# A helical minibinder against FlgN

## The starting design and how it sits

The target is FlgN, a flagellar export chaperone from Pseudomonadota.

Target sequence: MATLTRTQANALLLDGVQRDLHEAAAIHALLERQFEAAVRHRSVELTALAEDLAPLLEAMEGRRQQRLQLVRALLGAQATMEQYIASLTPAARATFDAAWAELETIVRACKEATIRNGQLLAEQYSVMQRVLHGEDGIYAPR

Starting design: MDLLEQAKKLRKEFKELIKEDGSLSEDDKETLKIIDTLIEALEEGGDDNEELDKLVMSFIKAQDAFEKFLNDNR

A model of the two together, with the target as the first chain:
Amino acid sequence: MATLTRTQANALLLDGVQRDLHEAAAIHALLERQFEAAVRHRSVELTALAEDLAPLLEAMEGRRQQRLQLVRALLGAQATMEQYIASLTPAARATFDAAWAELETIVRACKEATIRNGQLLAEQYSVMQRVLHGEDGIYAPR
Amino acid sequence: MDLLEQAKKLRKEFKELIKEDGSLSEDDKETLKIIDTLIEALEEGGDDNEELDKLVMSFIKAQDAFEKFLNDNR
């Protein structure tokens, strides 16, 4: 059974990108709050923020899968986003390119914030391990 | 369901993505170091460090989501 026209699929793809733009900004804000909480050792807030992030990340991945399915339905199993954008009329391409470039910018900022937060977490863990193992026993008192 | 098994699966998927690109960027090398350290934390954590486990998995899942998105742009 045919599911969607090309016009409907294109509208869904643009709508999905616009929705991801909004939600990626929210994800970025949560990652910034996570950094602040980690620096200040607010462990309850850190856990709450991780729980808030989970459904947003899951929704983004779900929309990513839907996007890939639509693109492949339009252009074939090996089609890429680059090929899809190139297939659009000039006006539609200009609109989609602008939204897509903005989304890529926000997602790169989210990745950078994630690496920063992970780096802090890894450093805090490594310091804890050195304290637990680094008491080498060069001590004055006997 | 096992957090450690899931984290190791995601690390393997990341390694496959960056291996296909040929050479490692500085960001990819740093990310892999962070992932390796945090998987070590999961292995050694034990029952009394559930906060750390949640934070590690939050990081690994976020990294996976953004990396997959950005990989689709290539």

Structure prediction supplies every pose and binding call here; nothing has been measured.

The 74-residue binder meets FlgN with two helices. Helix 2 lays I34, T37, L38 and A41 along the target stretch from G118 to Y125. Helix 3 runs between target helices, presenting L55, F59, F66, F69 and L70 to largely nonpolar surfaces. Binder K54, E67 and D72 form salt bridges with target E51, K111 and R64, respectively.

All mutations are in the binder. Each variant is built on and compared with the reference, the best design so far, which at first is the starting design.

## Helix 3 and its flanks

In this binder, T37→Q with D72→W is predicted to reduce binding. Position 37 touches target A122 either way. W72 keeps the contact with target L68 and reaches M81, but gives up the salt bridge to R64, while binder N73 loses its hydrogen bond to target W100. The added nonpolar contact may not repay these polar losses, though the two mutations cannot be separated.

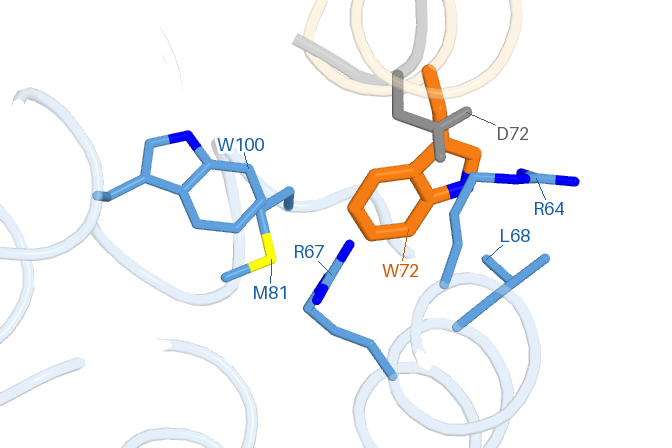
D72→W near target R64, L68 and M81, with the old side chain gray, the new one orange and target residues blue. Here and below, any dashes link polar atoms that lie close in one sampled model; some don't hold up in repeat predictions, and the text doesn't count them.

The predicted effect of E51→Q with F59→M, judged against the reference, is a large reduction in binding. Binder Q51 turns a simple contact with target S43 into a hydrogen bond. F59 lies against target T114, I115 and G118, whereas M59 touches N117 and G118. Glycine leaves a patch of helix surface open, which a flat ring may cover better than a flexible chain.

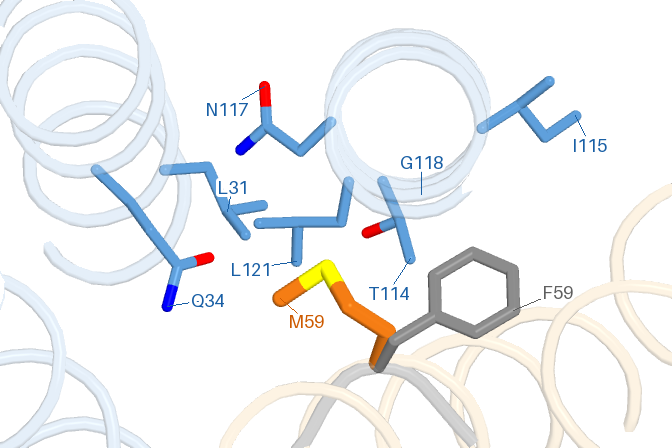
F59→M beside target T114, I115, N117 and G118.

The computed binding call for Q63→P is a loss. Binder Q63 only grazes target K111, T114 and I115. Proline settles against T114, but binder F59 and F66 both lose that residue, and F66 also loses target L31. Proline cannot donate a backbone hydrogen bond, so it probably distorts helix 3 between the two rings.

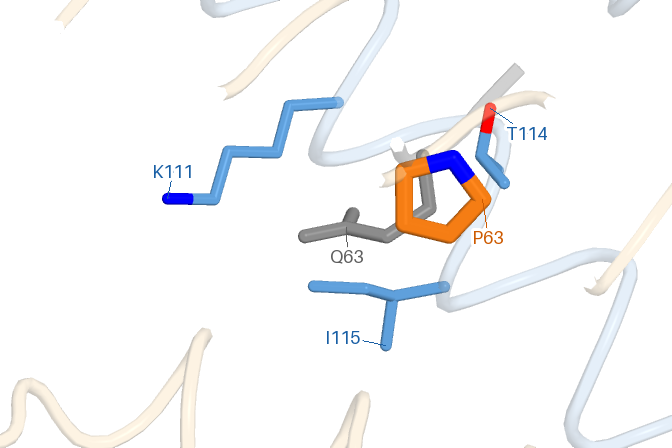
Q63→P with target K111, T114 and I115.

Together, D64→G and F69→I are expected to weaken binding. Position 64 has no lasting target contact in either form, although glycine tends to destabilize helices. Binder F69 spans target R67, W100, L103 and V107, while the smaller isoleucine reaches only M60 and V107. An underfilled pocket and a looser helix are both plausible causes.

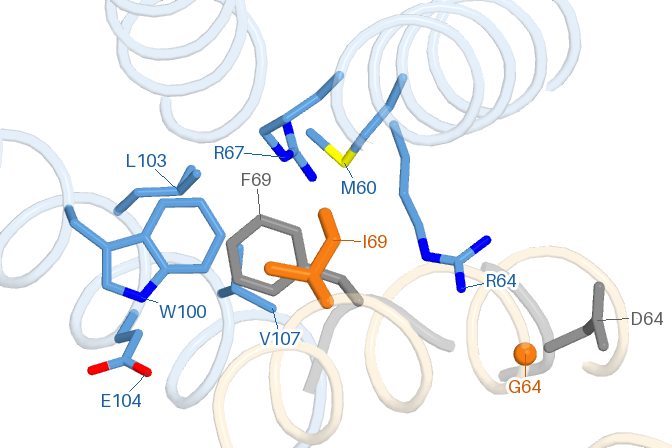
F69→I and D64→G, with target M60, R67, W100, L103 and V107.

Judged against the reference, the modelled effect of F59→M alone is a reduction in binding. Methionine again trades target T114 and I115 for N117, and the hydrogen bond from binder N73 to target W100 disappears. This isolates a preference for phenylalanine over methionine. The steeper drop of the earlier pair suggests that E51→Q adds a cost in that setting, despite its hydrogen bond.

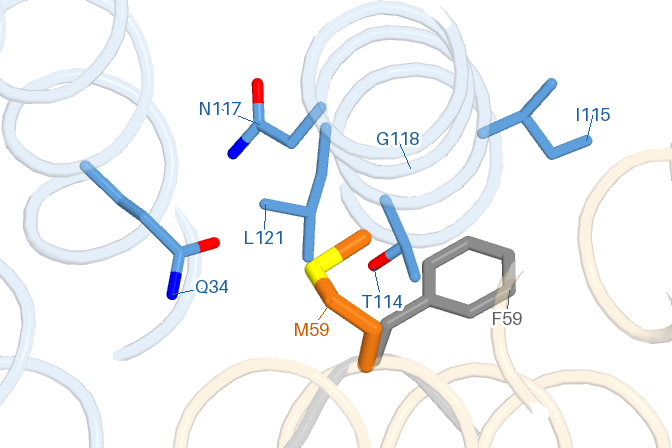
F59→M alone, near target T114, I115, N117 and G118.

For T37→M with N73→E, the predicted binding call is a loss. M37 touches target A122, just as threonine does. E73 retains the hydrogen bond to target W100 but brings its negative charge up against target E104. Repulsion is a reasonable explanation, although a cost from M37 is not excluded.

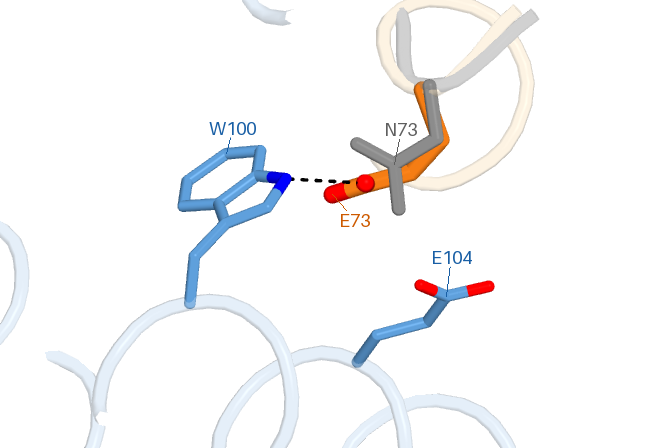
N73→E beside target W100 and E104.

## Helix 2 and the adjoining helix 3 contacts

In this binder, T31→E with L38→V is predicted to reduce binding sharply. T31 only brushes target I115, while E31 rests on it and forms a salt bridge with target K111. The shorter V38 keeps target L121 but loses A122, and the bridge from binder K54 to target E51 also breaks. A new ion pair apparently cannot offset the poorer fit, to which valine's weaker helix preference may contribute.

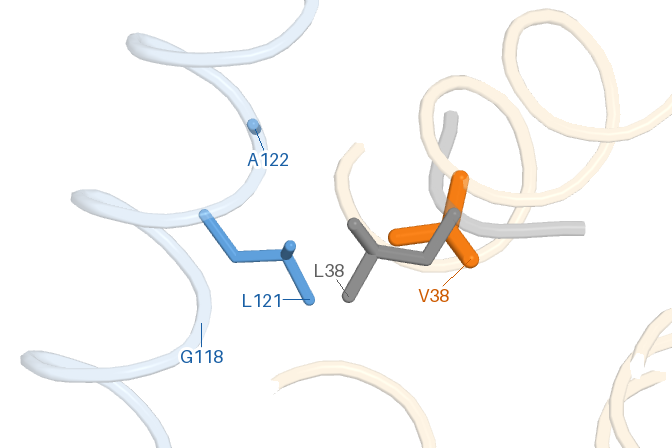
L38→V facing target G118, L121 and A122.

The computed effect of E51→R with L52→Y is weaker binding than the reference. Binder position 51 still touches target S43, now with the opposite charge. Y52 keeps leucine's contact with target L121 and adds Y125 and M128. Contacts grow here, so they do not explain the decline.

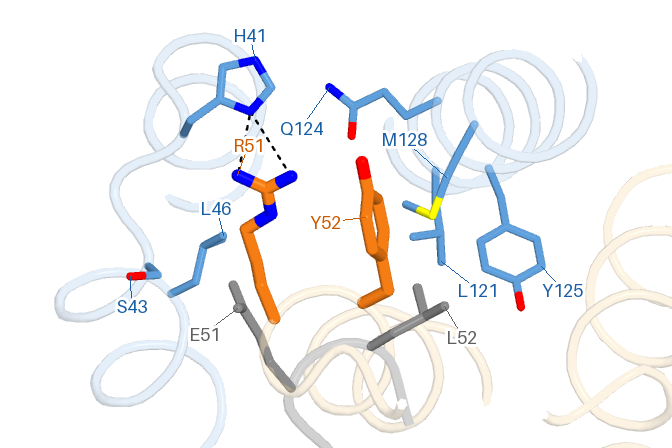
L52→Y and E51→R, with target S43, L121, Y125 and M128.

The predicted binding call for E40→P with F66→R is a large loss. P40 gives up the contact with target Y125 and may disrupt helix 2. Binder F66 fills a pocket lined by target I27, L31, L57, M60, V107, C110, K111 and T114, of which arginine retains only C110 and K111. A charged side chain suits this oily pocket poorly and is a likely cause, though the proline may share the blame.

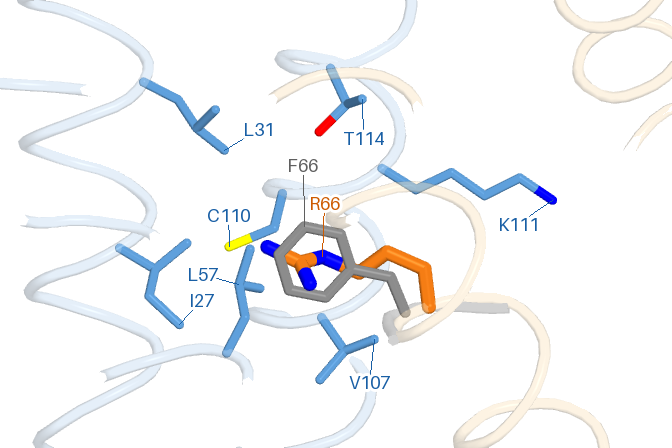
F66→R among target I27, L31, L57, V107, C110 and K111.

On its own, A41→I is predicted to boost binding. Alanine touches only target Y125, while isoleucine also reaches S126. Further along helix 2, binder D27, E30 and I34 pick up target I115. The larger side chain probably fills spare room beside the tyrosine ring. This variant becomes the reference, and I41 is carried forward.

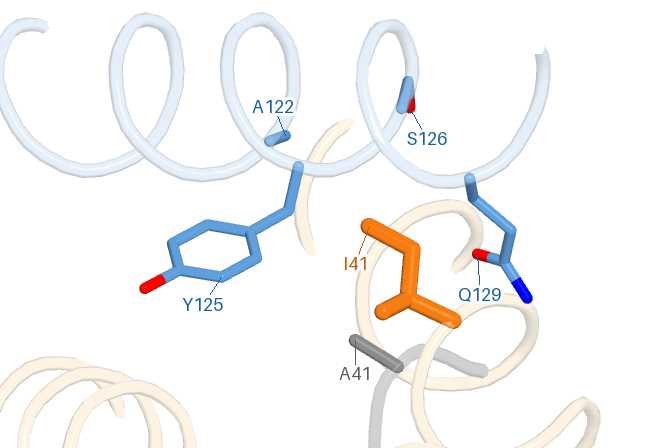
A41→I beside target Y125 and S126.

Against the new reference, the modelled effect of I34→H with E51→G is a large reduction in binding. H34 has the same target neighbours as isoleucine (I115, G118 and Q119) but is more polar. In this reference, binder E51 hydrogen-bonds to target S43 and Y125 and leans on T47; glycine keeps only a faint contact with T47. Lost hydrogen bonds, a more flexible helix and a poorer match at 34 could all contribute.

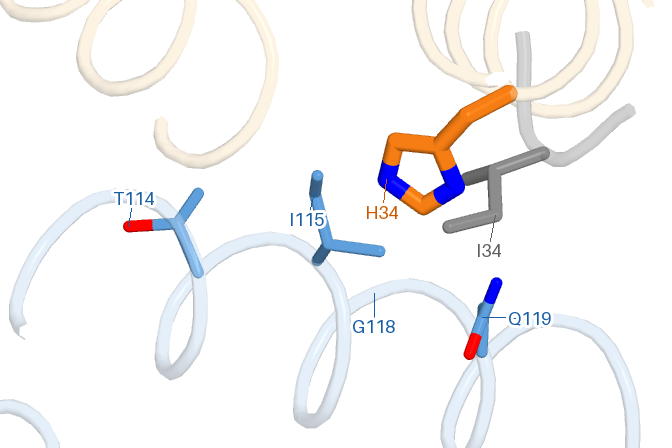
I34→H facing target I115, G118 and Q119.

The computed binding call for I41→Q is essentially no change. Glutamine stays against target Y125 and lets go of S126, while binder E44 loses its hydrogen bond to target Q129. That a polar residue does about as well suggests reach matters more than hydrophobicity at 41. The reference keeps isoleucine.

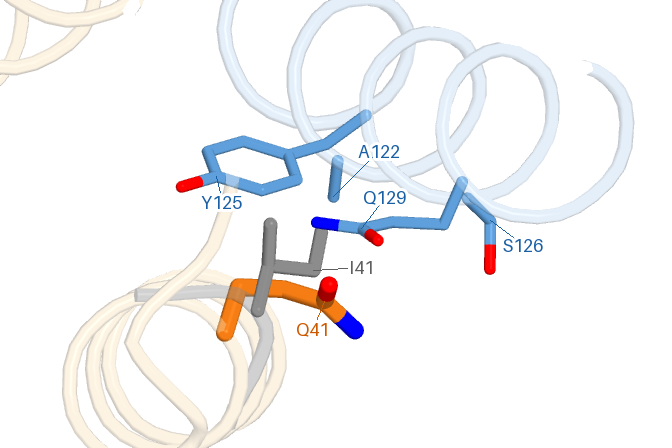
I41→Q near target Y125, S126 and Q129.

## The middle of helix 3

In this binder, S58→V with K61→L is predicted to strengthen binding. Serine touches target A50, and valine adds L53. Binder K61 forms a salt bridge with target E58 in the reference; leucine instead lies across target A54, L57 and E58. Nonpolar coverage of this helix face appears to outweigh the ion pair, though neither mutation can claim the gain alone. Both join I41 in the new reference.

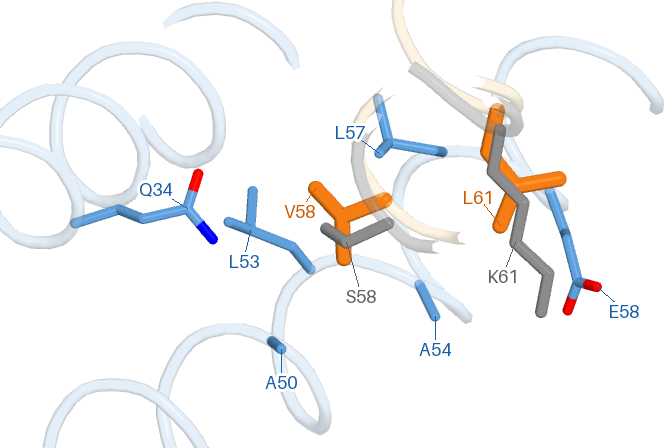
S58→V and K61→L along target A50, L53, A54, L57 and E58.

The expected effect of A65→V on binding, judged against this reference, is a reduction. Binder A65 sits just at the edge of contact with target L57 and E61, while valine presses on L57 and M60. The extra contact gives no obvious reason for the drop. A β-branched side chain may crowd the site or strain the helix.

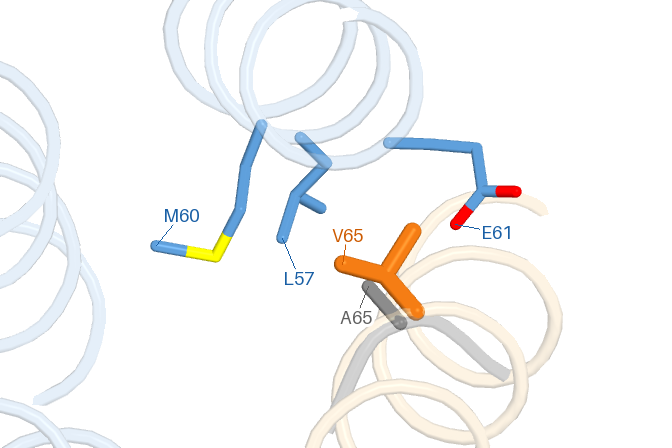
A65→V with target L57, M60 and E61.

For A65→V with K68→R, the predicted binding call is a loss. V65 again meets target L57 and M60. R68, like the lysine it replaces, holds a positive charge next to target R64, and binder E51 loses its hydrogen bonds to target S43 and Y125. Valine alone already carries a predicted cost, and arginine does not rescue it.

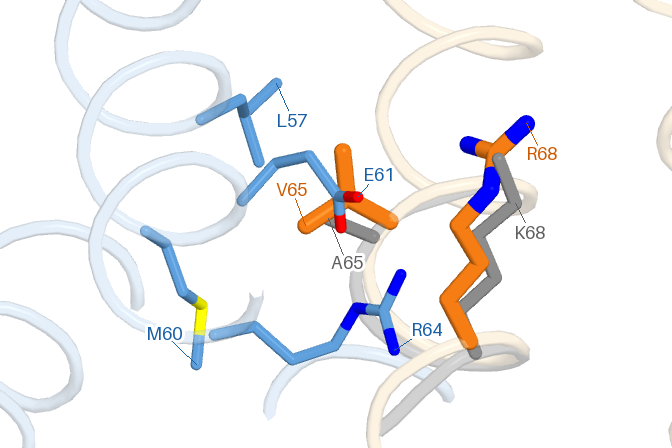
K68→R and A65→V, with target L57, M60 and R64.

## The rim of the interface

In the model, E44→K does not appreciably alter binding. In the current reference, binder E44 only skims target Q129 and H133, whereas lysine forms a salt bridge with target E135. Ion pairs exposed to water often contribute little, which may apply here. The reference keeps E44.

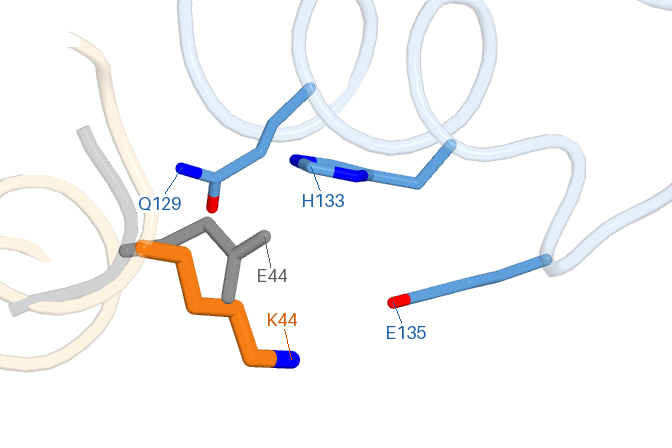
E44→K near target Q129, H133 and E135.

The predicted effect of L61→D, judged against the reference, is reduced binding. Aspartate keeps target L57 but loses A54 and E58. It is short and charged, so it probably covers this surface poorly, and the acidic target E58 is an unfavorable neighbour. The result supports a role for leucine at 61 without showing how much V58 contributes.

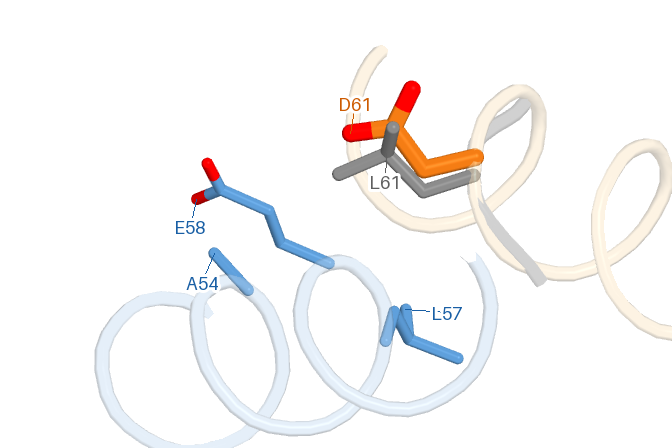
L61→D beside target A54, L57 and E58.

The computed binding call for M57→K with I60→V is no clear change. Neither binder position holds a persistent target contact in the reference, and K57 comes only marginally within reach of target E58. Both seem to lie outside the binding face, which would explain the tolerance. Neither mutation is kept.

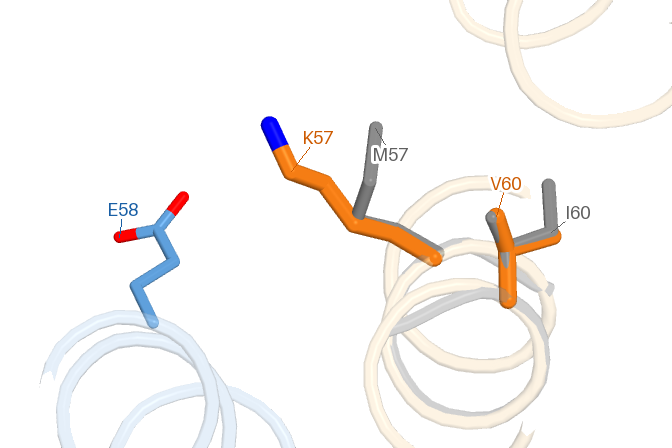
M57→K and I60→V, with target E58.

In this binder, I41→H is predicted to leave binding about the same. Histidine stays against target Y125 and adds a hydrogen bond to the backbone of target A122, while binder E51 loses its bonds to target S43 and Y125. As with glutamine, a polar side chain larger than alanine seems to serve at 41. The reference keeps isoleucine.

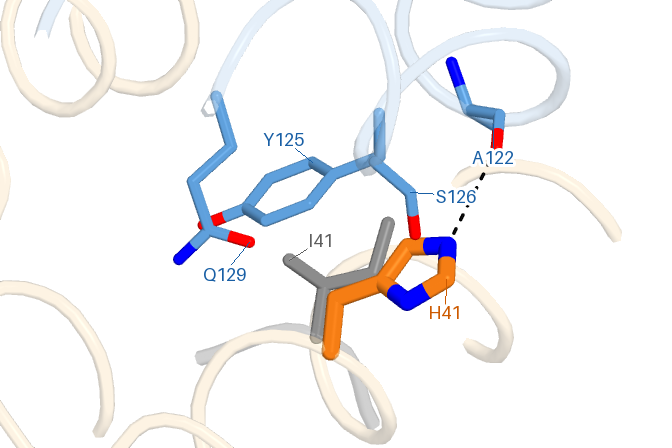
I41→H with target A122 and Y125.

## The whole interface

The best design overall carries A41→I, S58→V and K61→L. It is predicted to bind better than the starting design, and its interface is modelled with confidence.

Final design: MDLLEQAKKLRKEFKELIKEDGSLSEDDKETLKIIDTLIEILEEGGDDNEELDKLVMVFILAQDAFEKFLNDNR

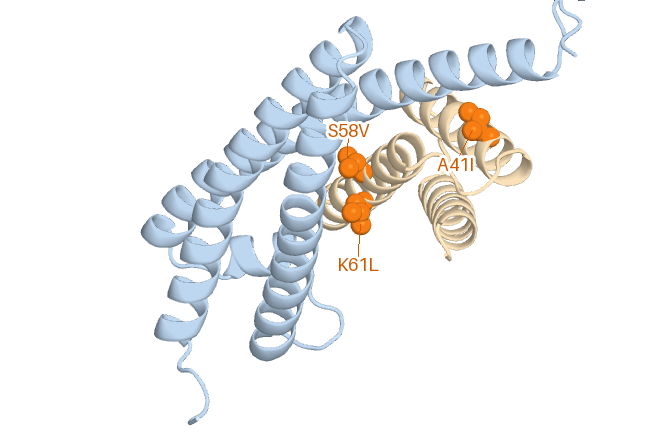
The final complex, with the target pale blue, the binder pale orange and side chains that differ from the start as orange spheres.

## What FlgN wants from a binder

The predictions favor a continuous nonpolar stripe along binder helix 3. F59 covers target T114 and G118, F66 fills the pocket around target L31, L57 and V107, and F69 lies against target W100 and L103. The case for phenylalanine is direct at 59, while at 66 and 69 it rests on contacts and paired mutations. V58 and L61 extend the stripe over the target surface from A50 to E58, and position 65 does better with alanine than valine.

On helix 2, the models favor something larger than alanine at 41, against target Y125, with isoleucine, glutamine and histidine about equal. Paired mutations support keeping I34 and L38, as well as the polar binder residues E51, D72 and N73. Positions 44, 57 and 60 tolerate the changes tried.

The predictions argue against proline or glycine within the binding helices, a charge in the F66 pocket, and acidic side chains beside target E58 or E104. Extra contacts or a new salt bridge do not by themselves improve predicted binding, especially when an existing nonpolar contact is given up.